Researcher: The target is the bacterial UPF0235 protein DD641_09255: MKKSDSSRSSKYPFLSSTEHGIILKLYIQPAASKNEIAGMHGGRLKIKLISLPVEGAANKLLIEFLAKTLDIKKRVITILHGMKAREKSVKIEGVSAEHLGDKLKNLLSV

The starting binder is a nanobody, numbered sequentially along its chain: DVQLQASGGGSVQAGGSLRLSCVASQNISDVPGVGWYRQVPGSQRERVALIVLGVPEYAGSVEGRFTISRDNAKNSIYLQMNNLKPEDSAVYYCRAKRGTIYWGQGTQVTVSS

Folding the sequences together gives this model.
Amino acid sequence: MKKSDSSRSSKYPFLSSTEHGIILKLYIQPAASKNEIAGMHGGRLKIKLISLPVEGAANKLLIEFLAKTLDIKKRVITILHGMKAREKSVKIEGVSAEHLGDKLKNLLSV
Amino acid sequence: DVQLQASGGGSVQAGGSLRLSCVASQNISDVPGVGWYRQVPGSQRERVALIVLGVPEYAGSVEGRFTISRDNAKNSIYLQMNNLKPEDSAVYYCRAKRGTIYWGQGTQVTVSS
Repeated sequence: MKKSDSSRSSKYPFLSSTEHGIILKLYIQPAASKNEIAGMHGGRLKIKLISLPVEGAANKLLIEFLAKTLDIKKRVITILHGMKAREKSVKIEGVSAEHLGDKLKNLLSV
Repeated sequence: DVQLQASGGGSVQAGGSLRLSCVASQNISDVPGVGWYRQVPGSQRERVALIVLGVPEYAGSVEGRFTISRDNAKNSIYLQMNNLKPEDSAVYYCRAKRGTIYWGQGTQVTVSS
């Protein structure tokens, strides 16, 4: 059994490591009053978006929100699954799970 | 506006235990980050323990001795403090952020050797 304790995905159920980055598991609540990280939903990171329920607009806004909030380039963010669903999986390249987890902690705790 | 009420402070001998409670005036279940901070006179408030997106994190000086928890049904945040040391003496504040930062009133913890 591999030793993969709290240094990676086990700290946050929505965040797992890949060979070249991470995967975020998200739950999207559209038509919100503002864009924000709003806690957890079923082990997924809950994100409220102000987008209308037009699929392309919500996905574009999601990528823009993640890039700005996490201070990363849009080009390293890819929606892998759930293009048409509230439950989405997003790949982010060039970042470790530990580093991203630390960013989220600092962003949300101060 | 969210009102936070902290309680459970007191005096205890080194090695003892205390449990702090913080009750919110309204539902905080969608607040992604809550925590406990402490302050000694003349210093800035320092972070003691957080729950961020369901994951607890601790200052190194309290890890293994303190446990943070939240009970969303009771709109409450707790800090169980075990094996207390004199350097843990401070006023303890609970905190929640929902766009605005909300602080509880402090509760004094005094640990005597």

Where do they meet?

Modeller: The site spans the target's helical K11, L104, K105 and L108, strand residues around M40, and loop residues Y12, F14, S109 and V110. The binder initially engages it mostly through CDR2. All structures and outcomes here are computed, not measured.

Researcher: The first step combines D30Y, L50V and L53P. Binder D30 grazes target A38 and G39, L50 rests on target S109, and L53 sits among target Y12, F14, G39, M40, L45, L104 and L108. What happens?

Modeller: Predicted binding is reduced, and no reliable pose emerges. Proline may fill that hydrophobic pocket poorly, but the changes cannot be separated.

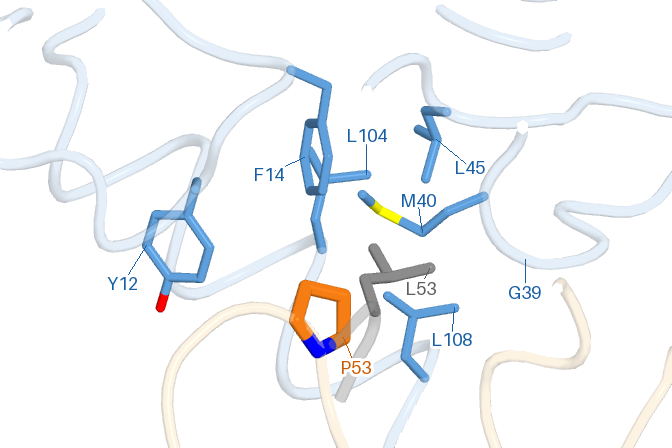
L53P beside target Y12, F14, M40 and L108, with the old side chain gray, the new one orange and target residues blue. These views use one predicted model apiece and draw its polar contacts as dashes; the text follows the consensus of the predictions, so the two can differ.

Researcher: What about D30L, L53E and R95I? Besides those D30 and L53 contacts, binder R95 in CDR3 lies against target V110 and hydrogen-bonds to its backbone.

Modeller: The set is predicted to be deleterious, and its placement is uncertain. Burying a carboxylate among hydrophobic residues is one plausible cost.

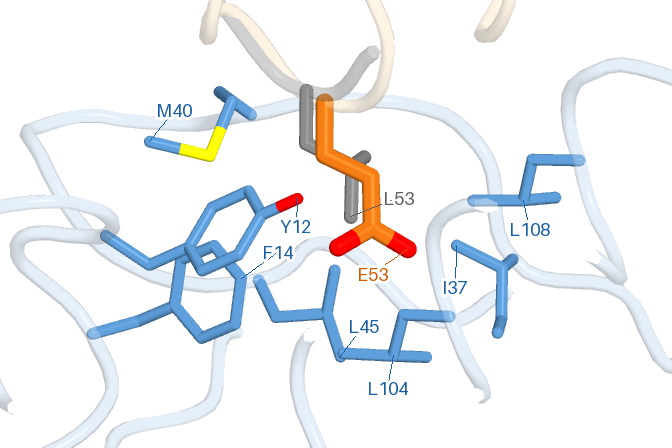
L53E, laid onto the earlier design's pose, with target Y12, F14, M40 and L45.

Researcher: And L53G with V55L? Binder L53 occupies the pocket, while V55 touches target K11 and Y12.

Modeller: Predicted affinity falls, with no dependable pose. Glycine would leave the pocket empty, though V55L may also contribute.

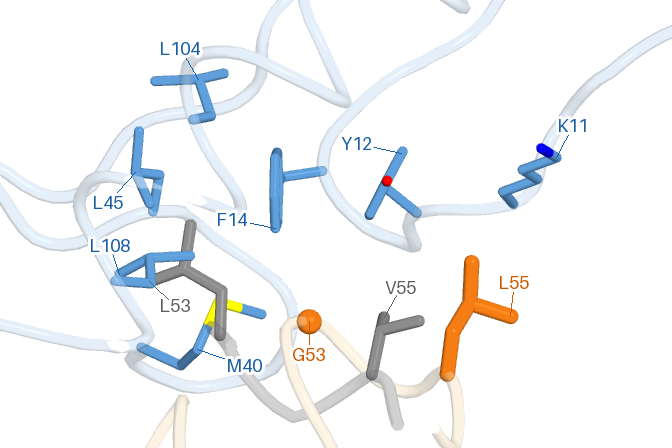
L53G and V55L with target K11, Y12, F14 and M40.

Researcher: Next is G33D alone, where the CDR1 glycine just brushes target L108.

Modeller: It is computed to be unfavorable, and the binding mode is unresolved. A charged group probably fits badly beside that leucine.

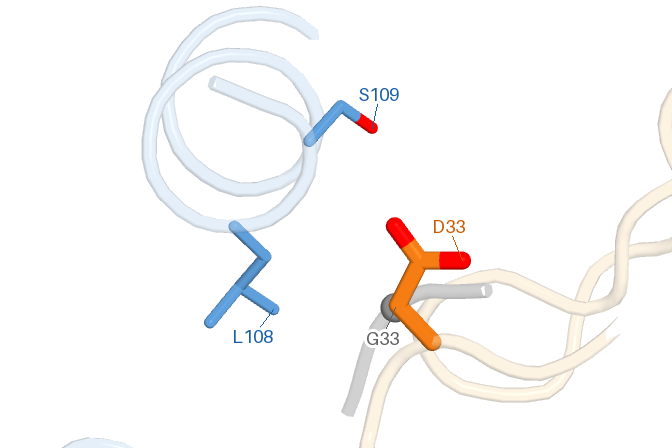
G33D with target L108 and S109.

Researcher: How does L50M fare? The binder's leucine contacts target S109.

Modeller: Predicted affinity rises sharply, making this the best design so far. M50 keeps target S109 and adds K105 and V110, while binder V52 loses target K105. The longer, flexible side chain seems to span this surface better.

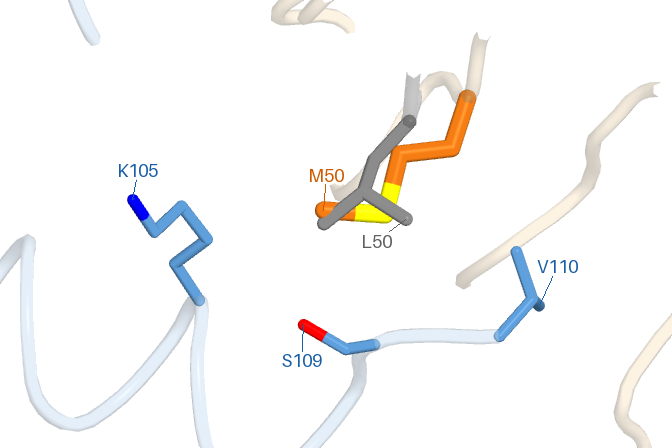
L50M with target K105, S109 and V110.

Researcher: On that design, what of S29F and I101V? Binder S29 skims target A38 and M40; I101 has no lasting contact.

Modeller: This is expected to be a weaker binder. Neither new residue engages the target steadily, and the pose shifts. Binder D30 gains a backbone hydrogen bond with target M40 but loses its salt bridge to K48, and binder Y37 loses its hydrogen bond to target V110. Those losses may outweigh the gains.

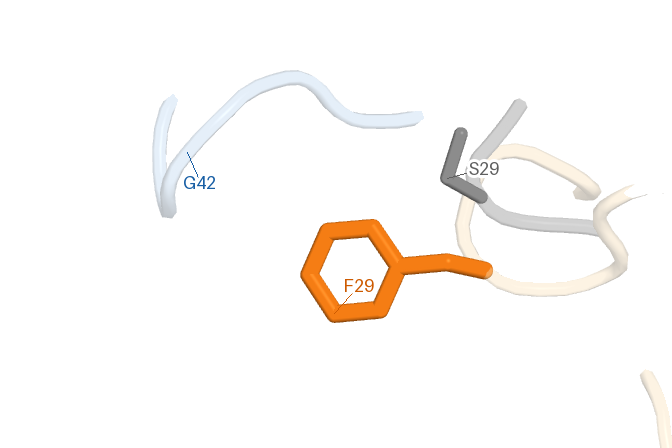
S29F near target G42, with the old binder laid onto the new pose.

Researcher: Then S29W, P32T and V55Q? Binder S29 skims the strand, P32 leans on target L108, and V55 meets target K11 and Y12.

Modeller: Predicted binding is greatly reduced. Binder T32 adds target I37, A38 and G39, and Q55 hydrogen-bonds to target K11's backbone. But the pose moves, again breaking the binder's D30 salt bridge and Y37 hydrogen bond, which may matter more.

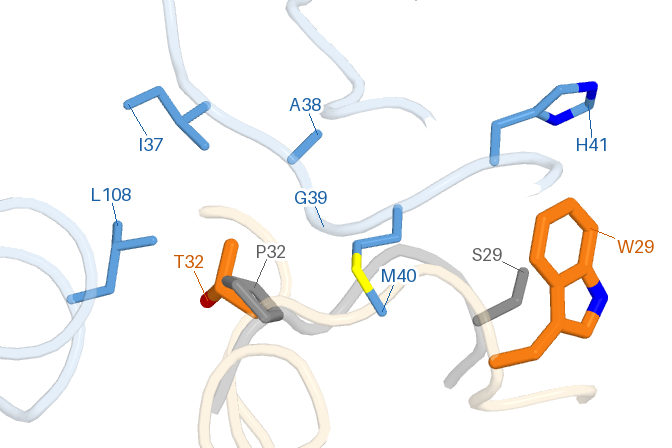
P32T and S29W with target I37, A38, G39, M40 and L108.

Researcher: Consider D30S, G33A and L53Y. Binder D30 pairs with target K48, G33 lightly touches target L108 and V110, and L53 fills the pocket.

Modeller: Together they are computed to be strongly unfavorable, without a trustworthy pose. Serine cannot form the salt bridge, and tyrosine may be too bulky for the pocket.

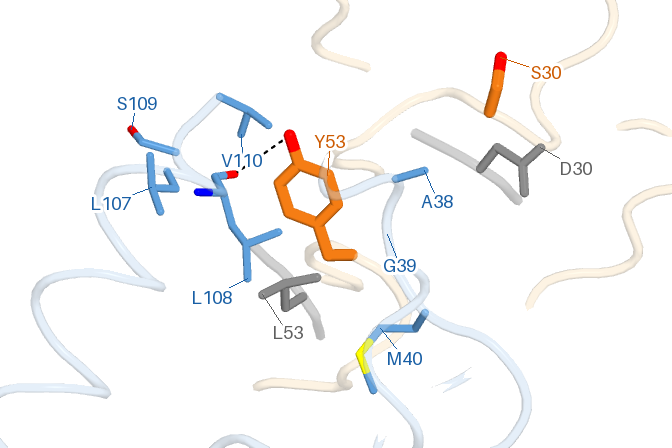
L53Y and D30S with target A38, G39, M40 and L108.

Researcher: What about G33A with G35H? Both binder glycines graze target V110, and G33 also grazes L108.

Modeller: The pair is predicted to be beneficial and joins L50M in the best design so far. Binder H35 sits against target S109, while A33 still only brushes L108. Framework R47 gains a hydrogen bond to target S109's backbone, although several contacts with V110 disappear. Histidine may fill space that glycine left open, but its share is not isolated.

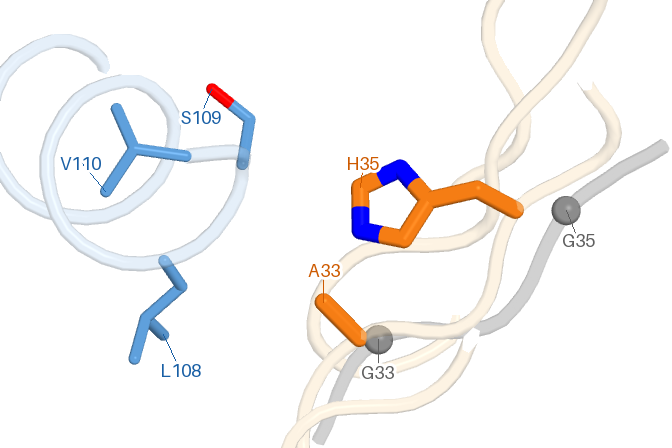
G33A and G35H with target L108, S109 and V110.

Researcher: Now D30E, P32A and E57K. Binder D30 touches target A38 and pairs with K48, P32 rests on target L108, and E57 forms a salt bridge with target K105.

Modeller: Predicted affinity falls steeply, and no pose is well supported. E57K turns attraction into likely repulsion, while losing proline could loosen CDR1.

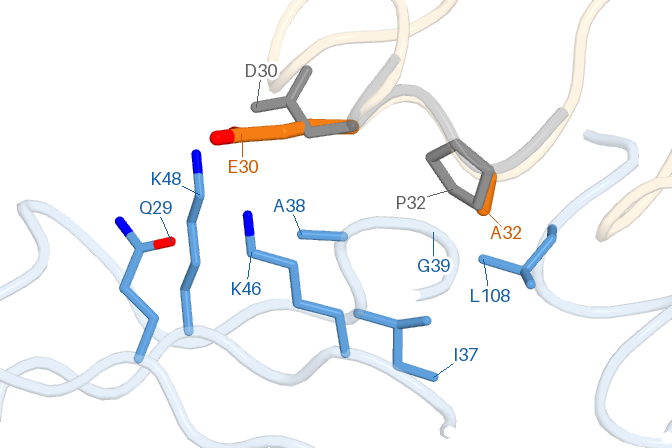
D30E and P32A, laid onto the earlier design's pose, with target A38, K46, K48 and L108.

Researcher: And S29H with K97R? Binder S29 now has no stable contact, and K97 only just reaches target V110.

Modeller: Predicted binding is reduced. Binder R97 hydrogen-bonds to target V110's backbone and H29 brushes target K46, but H35 comes off target S109. That loss may offset the new bond.

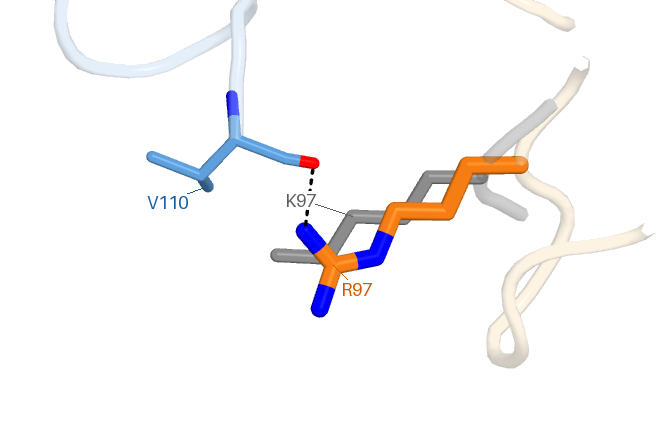
K97R with target V110.

Researcher: The next step combines I28L, R95L and K97R. Binder I28 makes no steady contact, R95 hydrogen-bonds to target V110's backbone, and K97 grazes V110.

Modeller: This is expected to be a stronger binder, so all three carry forward. Binder L95 and R97 both nestle against target V110, while L28 stays uninvolved. Binder H35 and Y37 gain hydrogen bonds to V110's backbone, and R47 loses its bond to target S109. Leucine may suit the valine while leaving its backbone to other donors, though no change earns sole credit.

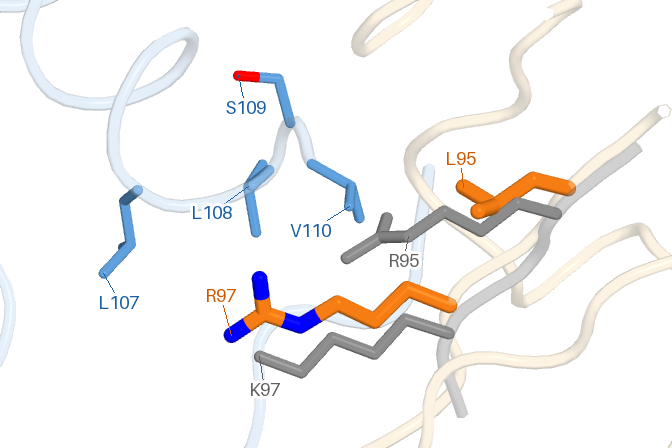
K97R and R95L with target L108, S109 and V110.

Researcher: What does S29H do alone? The binder's serine here skims target A38.

Modeller: It is predicted to be neutral and is not kept. Histidine skims the same residue, suggesting a peripheral position. A new salt bridge from binder D30 to target K46 brings no evident benefit.

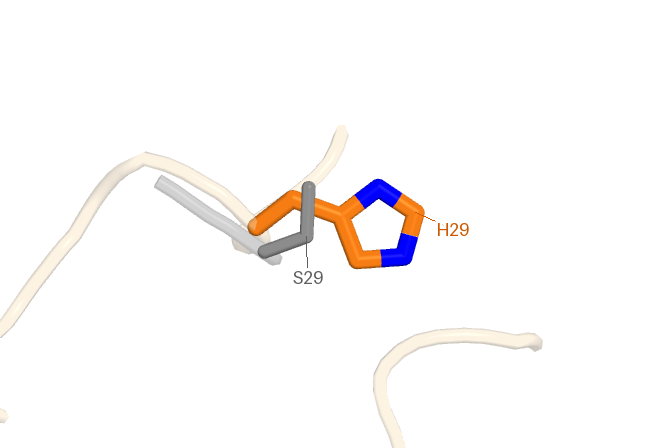
S29H, with no target residue close enough to be drawn.

Researcher: And L53V, at the binder leucine in the pocket lined by target Y12, F14, M40, L45, L104 and L108?

Modeller: Predicted affinity falls. Valine keeps much of the pocket but misses target L45 and L104. It is probably too short, so hydrophobicity alone seems insufficient.

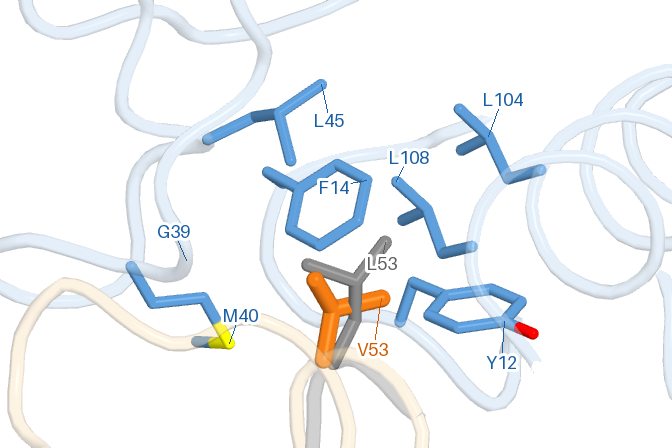
L53V with target Y12, F14, M40, L45 and L104.

Researcher: What about L53P by itself, replacing the same pocket contacts?

Modeller: It is computed to be highly unfavorable, with no reliable placement. This isolates a cost for proline, which lacks leucine's reach and may distort CDR2.

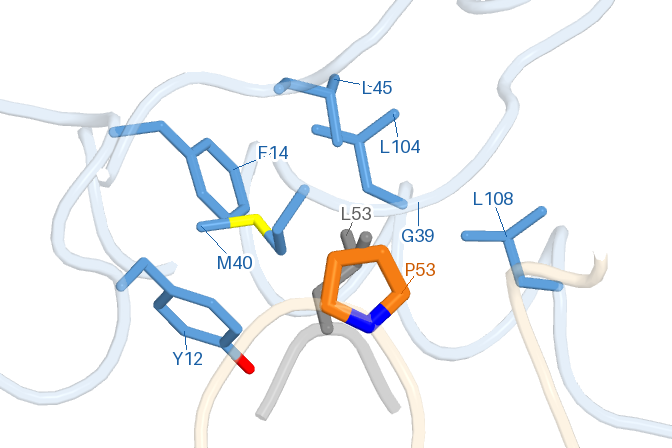
L53P with target Y12, F14, M40, L45 and L108.

Researcher: Then S29H with T100R? Binder S29 brushes target A38, and T100 has no regular partner.

Modeller: Predicted binding is essentially unchanged, so the best design so far stands. Binder H29 still brushes target A38, and R100 finds no steady contact. Binder D30 pairs with target K46, while binder R98 approaches the like-charged target K48. Both changed positions appear marginal.

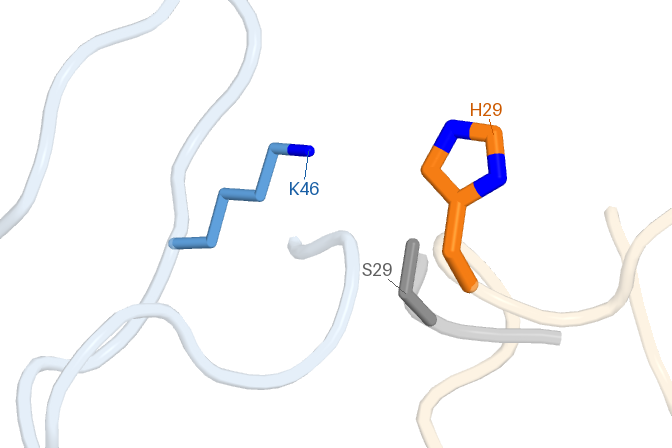
S29H with target K46.

Researcher: What if A33G, H35G and L95R restore the starting residues? Binder A33 grazes target L108 and S109, H35 contacts target S109 and hydrogen-bonds to V110, and L95 lies against V110.

Modeller: The reversal is predicted to be deleterious. Binder R95 still contacts target V110, but G35 hardly reaches it and R97 loses it. Removing histidine's packing and hydrogen bond is a likely cost, though the three act together.

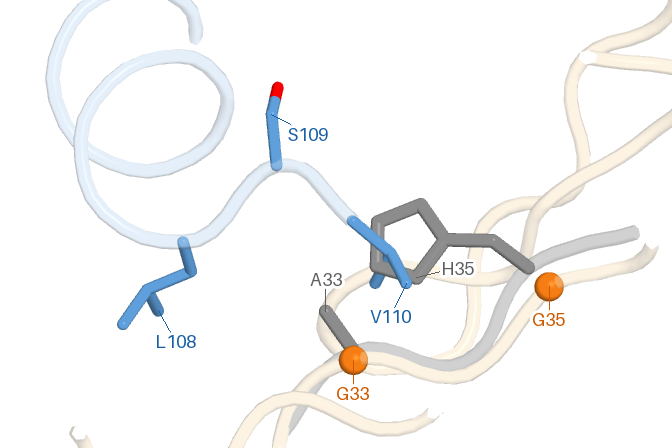
H35G and A33G with target L108, S109 and V110.

Researcher: And L53I, L95P and I101E? Binder L53 fills the pocket, L95 contacts target V110, and I101 grazes it.

Modeller: Predicted binding is reduced. Binder I53 loses target Y12. Binder P95 and E101 both touch target V110, but H35 moves its hydrogen bond to target L108, R47 loses its bond to V110, and M50 leaves target K105. Either the altered pocket fit or this rearrangement could be responsible.

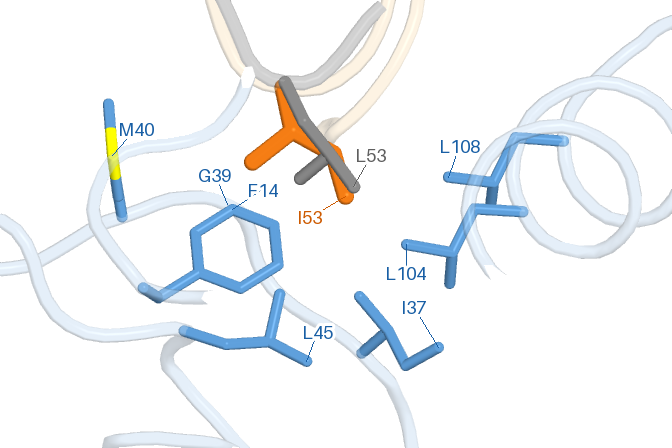
L53I with target F14, M40, L45, L104 and L108.

Researcher: Which design is best overall?

Modeller: The one carrying I28L, G33A, G35H, L50M, R95L and K97R. Its modelled interface is confident, and its predicted binding is much improved over the start. Its sequence is: DVQLQASGGGSVQAGGSLRLSCVASQNLSDVPAVHWYRQVPGSQRERVAMIVLGVPEYAGSVEGRFTISRDNAKNSIYLQMNNLKPEDSAVYYCLARRGTIYWGQGTQVTVSS

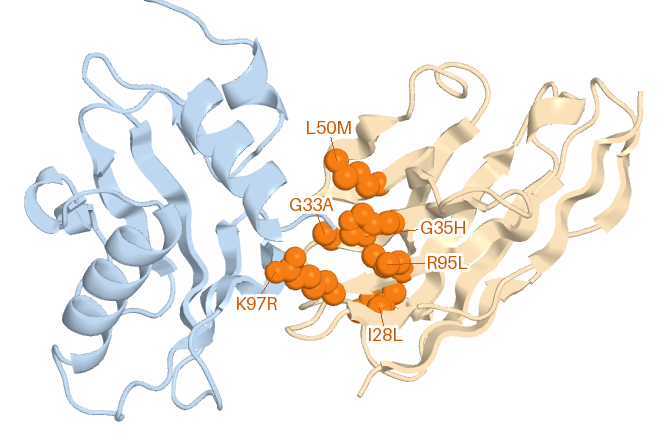
The final complex, with the target pale blue, the binder pale orange and side chains that differ from the start as orange spheres.

Researcher: So what does this target want?

Modeller: The predictions favor leucine at binder position 53, filling the target's hydrophobic pocket, flanked by V52 and V55. They favor methionine at 50, reaching target K105 and S109. Around target V110, the preferred arrangement has binder H35, Y37 and R47 hydrogen-bonding to the backbone, with L95 and R97 packed alongside. Acidic binder residues D30 and E57 complement target K48 and K105, and binder P32 rests on target L108, although these three were changed only in combinations.

The predictions argue against valine or proline at binder position 53 and aspartate at 33. Less directly, they discourage other replacements at 53, aromatic bulk such as phenylalanine or tryptophan at 29, and changes that break the salt bridges.